Reading a nanobody's interface with a bacterial thioesterase domain

The binder covers a surface of beta strands on a bacterial thioesterase domain-containing protein, where positively charged side chains lie among hydrophobic ones. It is a nanobody, with binding loops CDR1, CDR2 and CDR3. All structures and binding changes here come from a computer model judging predicted interfaces, and none is measured.

Target sequence: MERKQIARGHYLFAQANSLAVALIDAPVVLTGSARVRYKRPVQLGERVIAKAVVKVQKGNTYLISVYSYVEQDLVFKGQFIVTVPK

Starting nanobody: QVQLVESGGGSVQAGGSLRLSCVASGDVSSIYVLGWFRQAPGKEREGVAALLRHFGITYYADSVKGRFTVSLDNAKNTVYLQMNSLKPEDTALYYCAAAVWIDDDTLPPEDYDYWGQGTQVTVSA

Folding the sequences together gives this model.
């Protein structure tokens, strides 16, 4: 028996955080804080495309915005404060 | 849950100065933006100044640039608004506000999640 399933919010967060860290070209990148907004539930089988941009940078600290879409629908957005340790 | 409490309002003659304070408490680690707003009787609430907490970057409304300075004491979780060269048109109820999010424009009031009760500033001619 198949059941309708919804992708868990932690998948969206993990994808977004991994992208935010990967955006910074450094061997070690630490996420210091994150803020997220889930715009709608994501159903099992929907393909999520995350897009990230460095919104603010000063010194070794970055604010990275991540917007995640299913097709043209915004389903998640996050802002991540990440740092590169010395 | 963030609480904001303003103080330092009062009456002053034109050309004078005041320093407003706003103490944040509760889940203060969630705050990305601290801002000051004002509302005069019969007018819409308008952004005055904002500060990006983690970066120290500041924004000001054109009407207050060069006269007002926003600053933050992270140790006390207190944001200040130093208001110099005050004019009668600066008369308003001043609000402290906090946002857990950074948008492209940090002065619109709809982008802020938490608000103080306000402190009155009155500037007489």
């Amino acid at each position: 028996m198949e059941r309708k399933q919804i992708a868990r919010g932690h998948y969206l967060f993990a994808q977004a955080n991994s992208l935010a860290v990967a955006l910074i070209d450094a061997p070690v990148v630490l996420t210091g804080s994150a803020r997220v907004r889930y715009k709608r539930p994501v159903q099992l089988g929907e393909r999520v495309i995350a897009k990230a941009v460095v919104k603010v940078q000063k010194g070794n600290t970055y604010l990275i915005s991540v917007y995640s879409y299913v097709e043209q629908d915004l389903v998640f957005k996050g802002q991540f404060i990440v740092t590169v340790p010395k | 849950q963030v609480q904001l409490v303003e103080s330092g309002g009062g009456s002053v003659q034109a050309g004078g100065s005041l320093r407003l304070s706003c103490v944040a408490s509760g889940d203060v680690s969630s705050i990305y933006v601290l801002g000051w707003f004002r509302q005069a009787p019969g007018k819409e609430r308008e952004g005055v100044a904002a500060l990006l907490r983690h970066f120290g970057i500041t924004y000001y409304a054109d009407s207050v640039k060069g006269r007002f300075t926003v600053s933050l004491d992270n140790a006390k979780n207190t944001v200040y608004l130093q208001m110099n060269s005050l004019k009668p048109e600066d008369t308003a109820l001043y609000y402290c506000a906090a946002a857990v999010w950074i948008d492209d424009d940090t002065l619109p009031p709809e982008d802020y999640d938490y608000w103080g009760q306000g402190t009155q500033v009155t500037v007489s001619a």

Numbering runs sequentially along each chain, without an antibody scheme. Initially, the nanobody's Tyr32 in CDR1 meets target Ser33, Arg35 and Ile81. In CDR2, Phe55 rests against target Val56, Thr61, Tyr62, Leu63 and Ile81, with a backbone hydrogen bond to Lys58. In CDR3, Trp101 lies across target Arg35 to Arg37 and Lys77 to Gln79, Ile102 meets target Leu63 and Gln79, and Asp104 forms a salt bridge with target Lys55.

Substitutions are always in the nanobody. Each variant is made from, and compared with, the best design so far, which changes only when a variant outranks it.

What happens with Phe55 to Leu and Asp104 to Gly? Predicted affinity is lower. The model cannot place this variant reliably, so its new contacts are unknown. Leucine offers less surface than the ring to target Val56 and Leu63, and glycine cannot form the salt bridge to Lys55. Either could contribute.

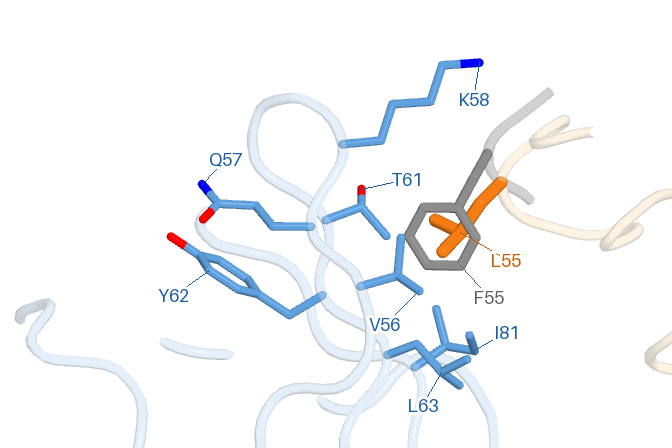
Phe55 to Leu near target Val56, Leu63 and Ile81, with the old side chain gray, the new one orange and target residues blue. Throughout, dashed lines are the polar contacts of just the one model drawn; a bond that most other predictions lack is treated as absent in the text.

What if Phe55 to Leu comes with Ser30 to Gly in CDR1? This is a predicted loss, again without a dependable pose. Ser30 only grazes target Arg35, so suspicion falls on the shared leucine, although glycine could also loosen CDR1.

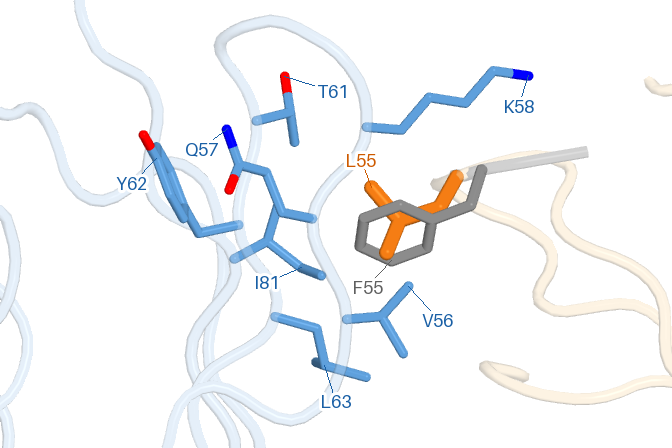
Phe55 to Leu beside target Val56, Thr61, Tyr62 and Leu63.

How does Tyr32 to Trp fare alone? The modelled interaction gets stronger, making this the best design so far. Tyrosine's hydrogen bond to target Ser33 disappears, but tryptophan packs against Ser33, keeps Arg35 and Ile81, and reaches Ala34 and Gln79. The broader ring probably covers the strands well enough to outweigh both that bond and Phe55's lost contact with target Ile81.

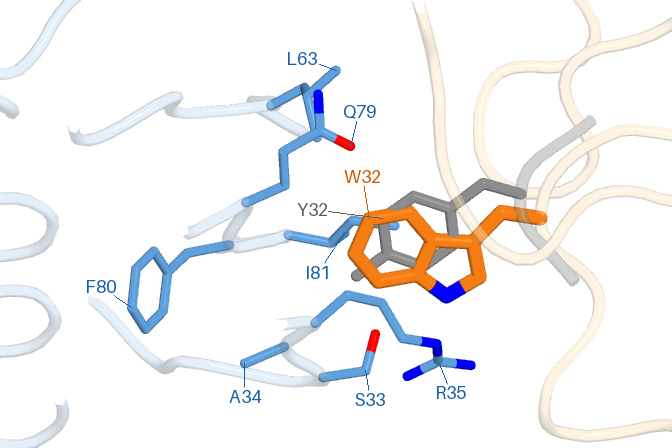
Tyr32 to Trp among target Ser33, Ala34, Arg35, Gln79 and Ile81.

What follows from Ile31 to Val in CDR1 and Ile57 to Phe in CDR2? There is a large predicted loss, and the binder's placement becomes uncertain. Ile31 scarcely reaches target Arg35, while Ile57 leans on Lys58. A rigid ring might fit poorly beside that lysine, but valine's part cannot be separated.

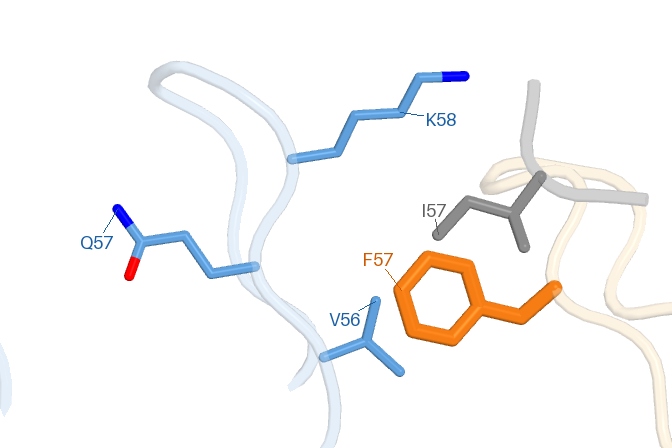
Ile57 to Phe near target Val56, Gln57 and Lys58.

How about Ser29 to Trp, Val100 to Glu and Ile102 to His? The variant ranks far lower, with no trustworthy pose. Previously, Ser29 brushes target Arg35, Val100 makes a backbone hydrogen bond to it, and Ile102 packs against Leu63 and bonds through the backbone to Gln79. Polar histidine may suit the leucine poorly, and any attraction between glutamate and arginine fails to rescue the combination.

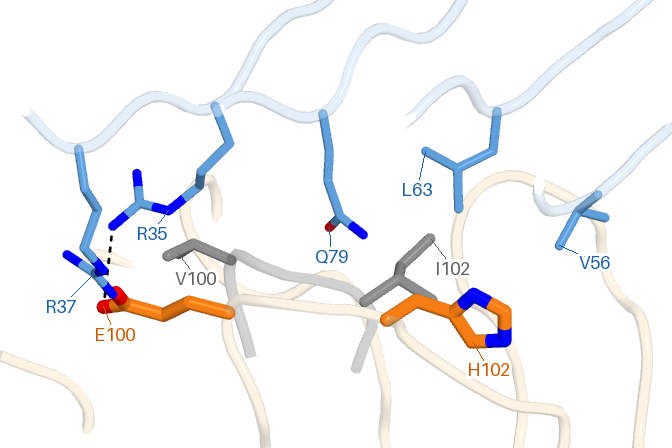
Ile102 to His and Val100 to Glu near target Arg35, Arg37, Leu63 and Gln79.

What does Trp32 to Arg do? It gives a poorer predicted binder. Arginine hydrogen-bonds to target Ser33 and still packs against Arg35 and Ile81, and the nanobody's Val100 gains packing with Arg35. However, contact with Ala34 and Gln79 is lost, and a positive charge now sits close to Arg35. Repulsion and reduced coverage are both plausible causes.

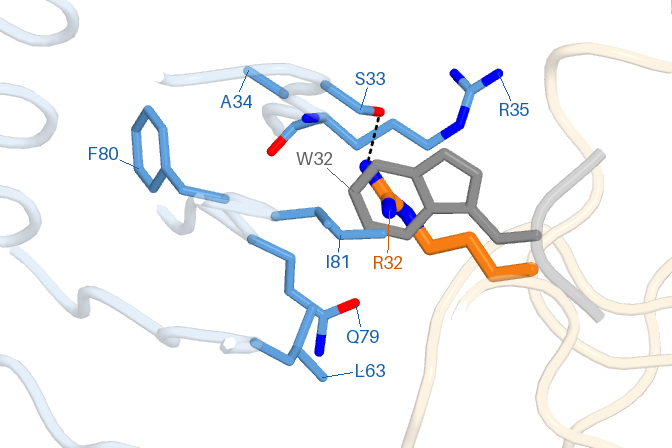
Trp32 to Arg beside target Ser33, Arg35 and Ile81.

What comes of Val100 to Thr and Asp111 to His, both in CDR3? Predicted affinity is higher, and both are carried forward. Threonine, shaped like valine but more polar, keeps the backbone hydrogen bond to target Arg35. Position 111 has no lasting target contact before or after. These contacts do not explain the gain or show which substitution supplies it.

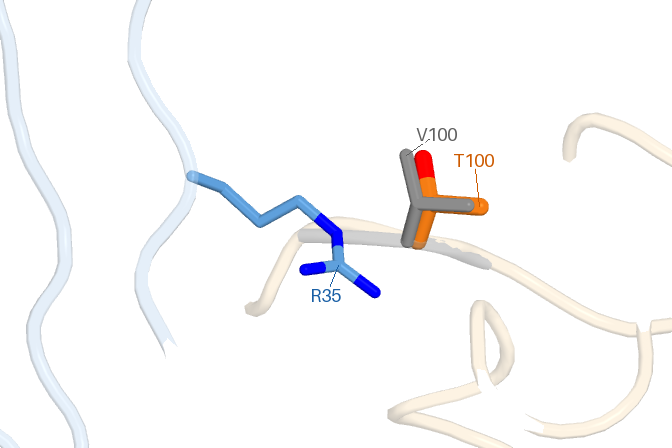
Val100 to Thr next to target Arg35.

Where do Phe55 to Lys, Gly56 to Asp and Ile102 to Pro lead? The modelled interaction gets much weaker, and no reliable pose emerges. Lysine replaces the ring with a positive charge near target Lys58, and aspartate adds a side chain where glycine just skims that residue. Proline lacks a backbone amide hydrogen and could upset the bond from position 102 to target Gln79.

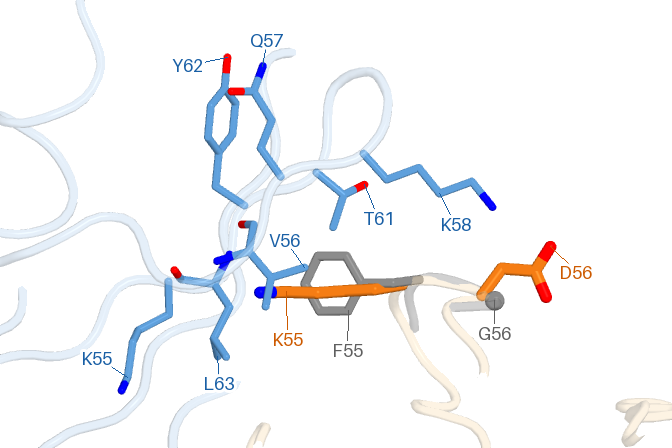
Phe55 to Lys and Gly56 to Asp, laid onto the earlier design's pose, near target Val56, Lys58 and Leu63.

What is the effect of Ile31 to Trp, His54 to Val and Phe55 to Tyr? Predicted affinity is far lower, with the pose unresolved. Bulk is added at the edge of target Arg35, the histidine ring against Ile81 is removed, and the ring beside Val56 and Leu63 gains a hydroxyl. This variant cannot apportion the loss among them.

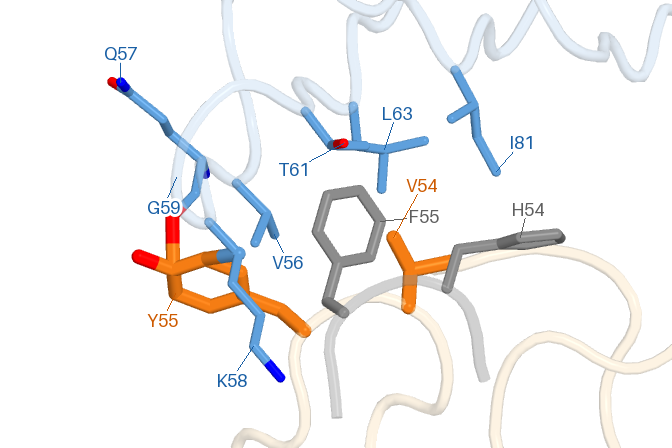
Phe55 to Tyr and His54 to Val near target Val56, Thr61, Leu63 and Ile81.

How do Phe55 to Ile, Ile57 to Ala and Trp101 to Tyr compare? Together they make a much poorer predicted binder, which the model cannot position with confidence. Each shrinks a side chain that packs against the target: around Leu63, against Lys58 and across the Arg35 and Gln79 strands, respectively. Lost packing is a reasonable inference.

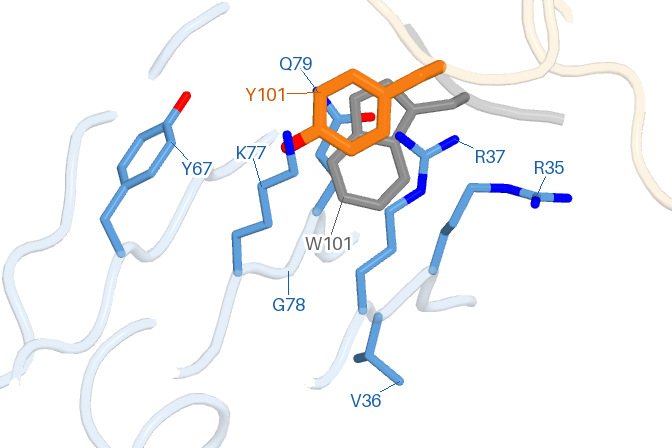
Trp101 to Tyr by target Arg35, Val36, Arg37, Lys77, Gly78 and Gln79.

And Phe55 to Trp with Gly56 to Tyr and Trp101 to Tyr? The predicted loss is large, and placement is again unreliable. The bigger CDR2 side chains may crowd target Val56 and Lys58, while tyrosine at 101 offers less ring surface to Arg35 and Arg37. None is tested alone here.

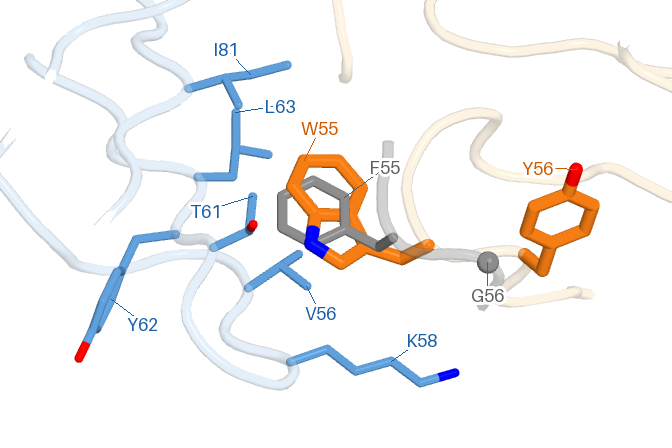
Phe55 to Trp and Gly56 to Tyr near target Val56, Lys58 and Leu63.

What results from Val28 to Thr in CDR1 with Trp32 to Arg? The design ranks lower. Position 28 makes no stable target contact either way. Arg32 hydrogen-bonds to target Ser33 and Gln79 but loses Ala34 and again puts like charge near Arg35. The nanobody's Ser29 gains a backbone hydrogen bond to Arg35 as Thr100 loses one. Since Arg32 alone also gives a predicted loss, it is the likely cause.

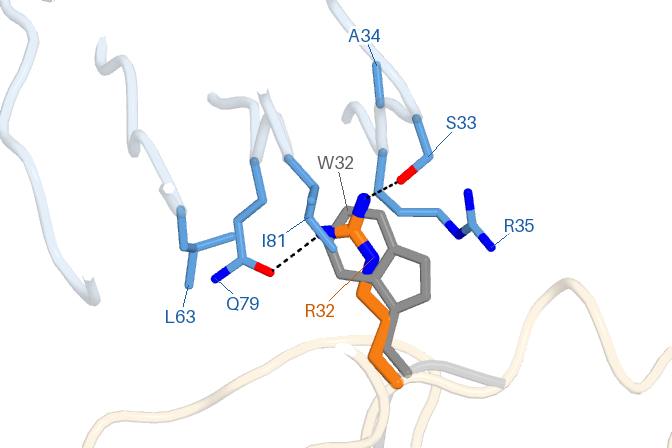
Trp32 to Arg among target Ser33, Arg35, Gln79 and Ile81.

What about His54 to Trp, Gly56 to Glu and Trp101 to Asp? Predicted affinity drops sharply, leaving no credible pose. Acidic residues might seem suited to target Lys58, Arg35 and Arg37, but aspartate cannot reproduce tryptophan's broad contact across the strands. The larger ring by target Ile81 and the replaced glycine may also contribute.

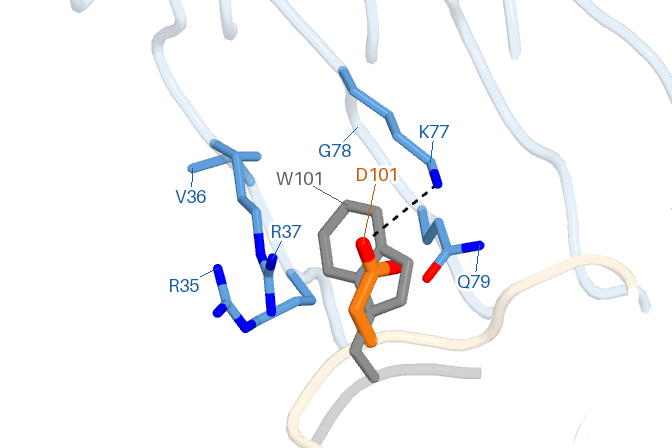
Trp101 to Asp near target Arg35, Arg37, Lys77 and Gln79.

How does the model judge Trp32 to Gln with His54 to Tyr? It ranks the variant far lower. Glutamine retains only target Arg35, giving up Ser33, Ala34, Gln79 and Ile81, while Tyr54 packs against Ile81 as histidine does. Thr100 gains a hydrogen bond to target Arg37 and Ile102 a backbone bond to Lys55, but Ser30 loses a backbone bond to Arg35. The missing ring at 32 is the most visible explanation, though it is not isolated.

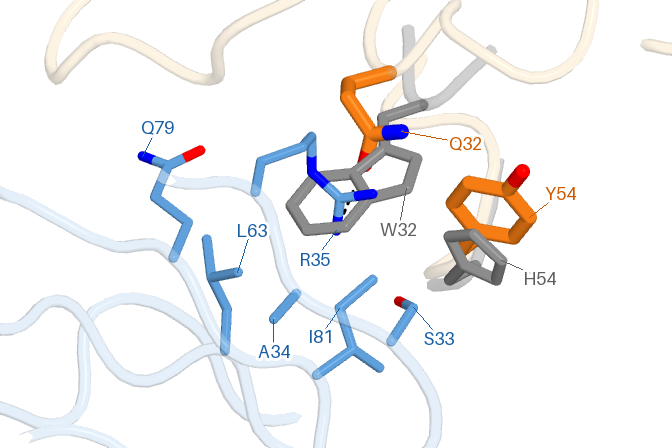
Trp32 to Gln and His54 to Tyr near target Ser33, Arg35, Gln79 and Ile81.

What do Ser29 to Phe, Leu52 to Phe in CDR2 and Ile57 to Asn bring? They bring a large predicted loss. Position 29 still only brushes target Arg35, and Phe52 packs against Val56, which leucine by now only grazes. Asn57 leaves Lys58 and lightly touches Val56, while Trp32 loses contact with target Ser33. The lost packing may matter, but these modest shifts hardly explain so large a drop.

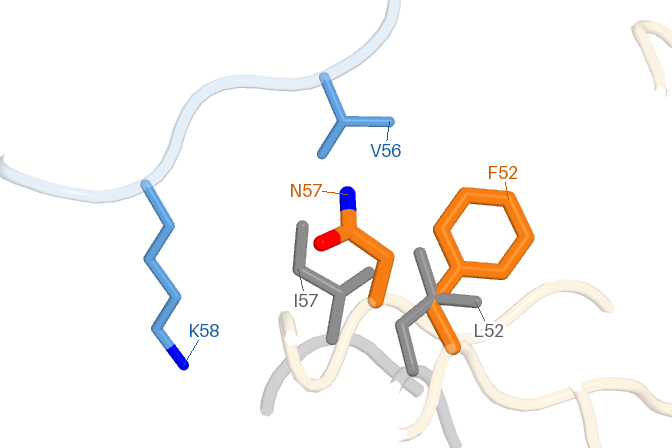
Ile57 to Asn and Leu52 to Phe beside target Val56 and Lys58.

What does Phe55 to Tyr do by itself? The modelled interaction becomes far weaker, with no dependable pose. The only addition is a hydroxyl, which may lack room or a hydrogen-bond partner among target Val56, Thr61, Tyr62 and Leu63. This substitution could suffice to explain the earlier loss that included it, and suggests a site particular about both shape and polarity.

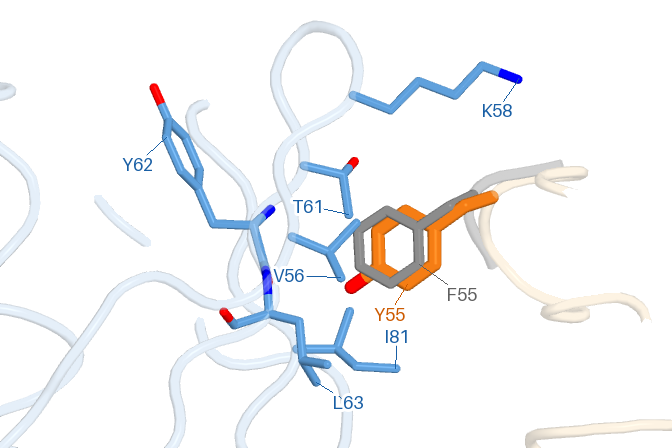
Phe55 to Tyr among target Val56, Thr61, Tyr62 and Leu63.

Where does Val28 to Thr with Pro108 to Glu in CDR3 rank? It ranks about level, so neither is kept. Neither position holds a target contact before or after, consistent with tolerance away from the interface.

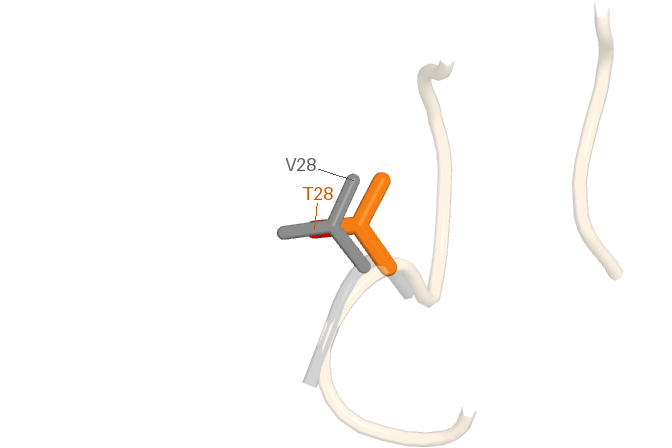
Val28 to Thr, with no target residue near enough to be drawn.

What is the outcome of Ser30 to Tyr, His54 to Ala and Thr106 to Lys in CDR3? It is a predicted gain, and this becomes the best design so far. Position 30 keeps its backbone hydrogen bond to target Arg35, alanine still packs against Ile81, and position 106 remains without steady contact. A small residue evidently suffices beside Ile81, but the contacts reveal no source for the gain.

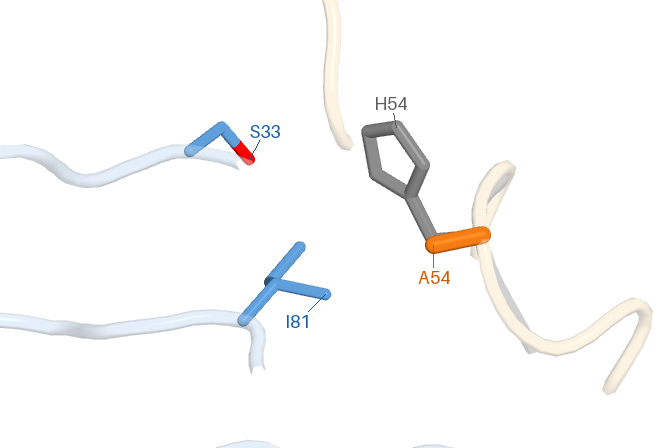
His54 to Ala near target Ser33 and Ile81.

What happens with Tyr30 to Ser and Thr100 to Asn? Predicted affinity is essentially unchanged, and the variant is not carried forward. Both positions keep their backbone hydrogen bonds to target Arg35, and Phe55 regains contact with Ile81. Backbone bonds can survive a change of side chain, and the result hints that Tyr30 is dispensable, unless the two substitutions offset each other.

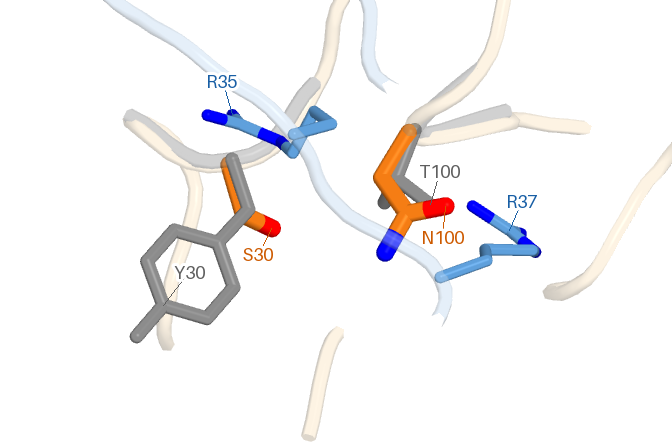
Thr100 to Asn and Tyr30 to Ser near target Arg35 and Arg37.

The best design overall carries Ser30 to Tyr, Tyr32 to Trp, His54 to Ala, Val100 to Thr, Thr106 to Lys and Asp111 to His. It ranks far above the start, with moderate confidence in its predicted interface.

Final nanobody: QVQLVESGGGSVQAGGSLRLSCVASGDVSYIWVLGWFRQAPGKEREGVAALLRAFGITYYADSVKGRFTVSLDNAKNTVYLQMNSLKPEDTALYYCAAATWIDDDKLPPEHYDYWGQGTQVTVSA

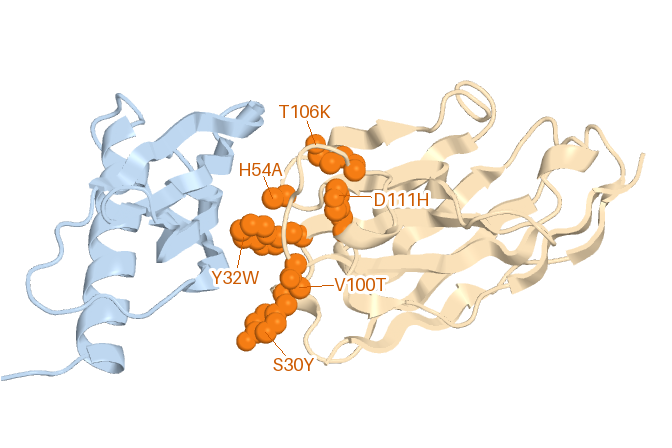
The whole final complex, with the target pale blue, the binder pale orange and side chains that differ from the start as orange spheres.

The predictions favor broad aromatic coverage of this target's strands. The clearest preferences are tryptophan at nanobody position 32, over target Ser33 to Arg35, Gln79 and Ile81, and phenylalanine at 55, against target Val56 and Thr61 to Leu63. They also favor keeping Trp101 across the Arg35 and Gln79 strands, Ile57 against target Lys58, Ile102 against Leu63, Asp104 paired with Lys55, and Gly56, although these are only ever changed alongside other positions. Alanine serves at 54, while positions 30 and 100 bond to target Arg35 through the backbone and accept more than one side chain. The predictions argue against positive charge at 32, even an added hydroxyl at 55, and trading the packing rings for smaller or charged side chains merely because the target surface is basic.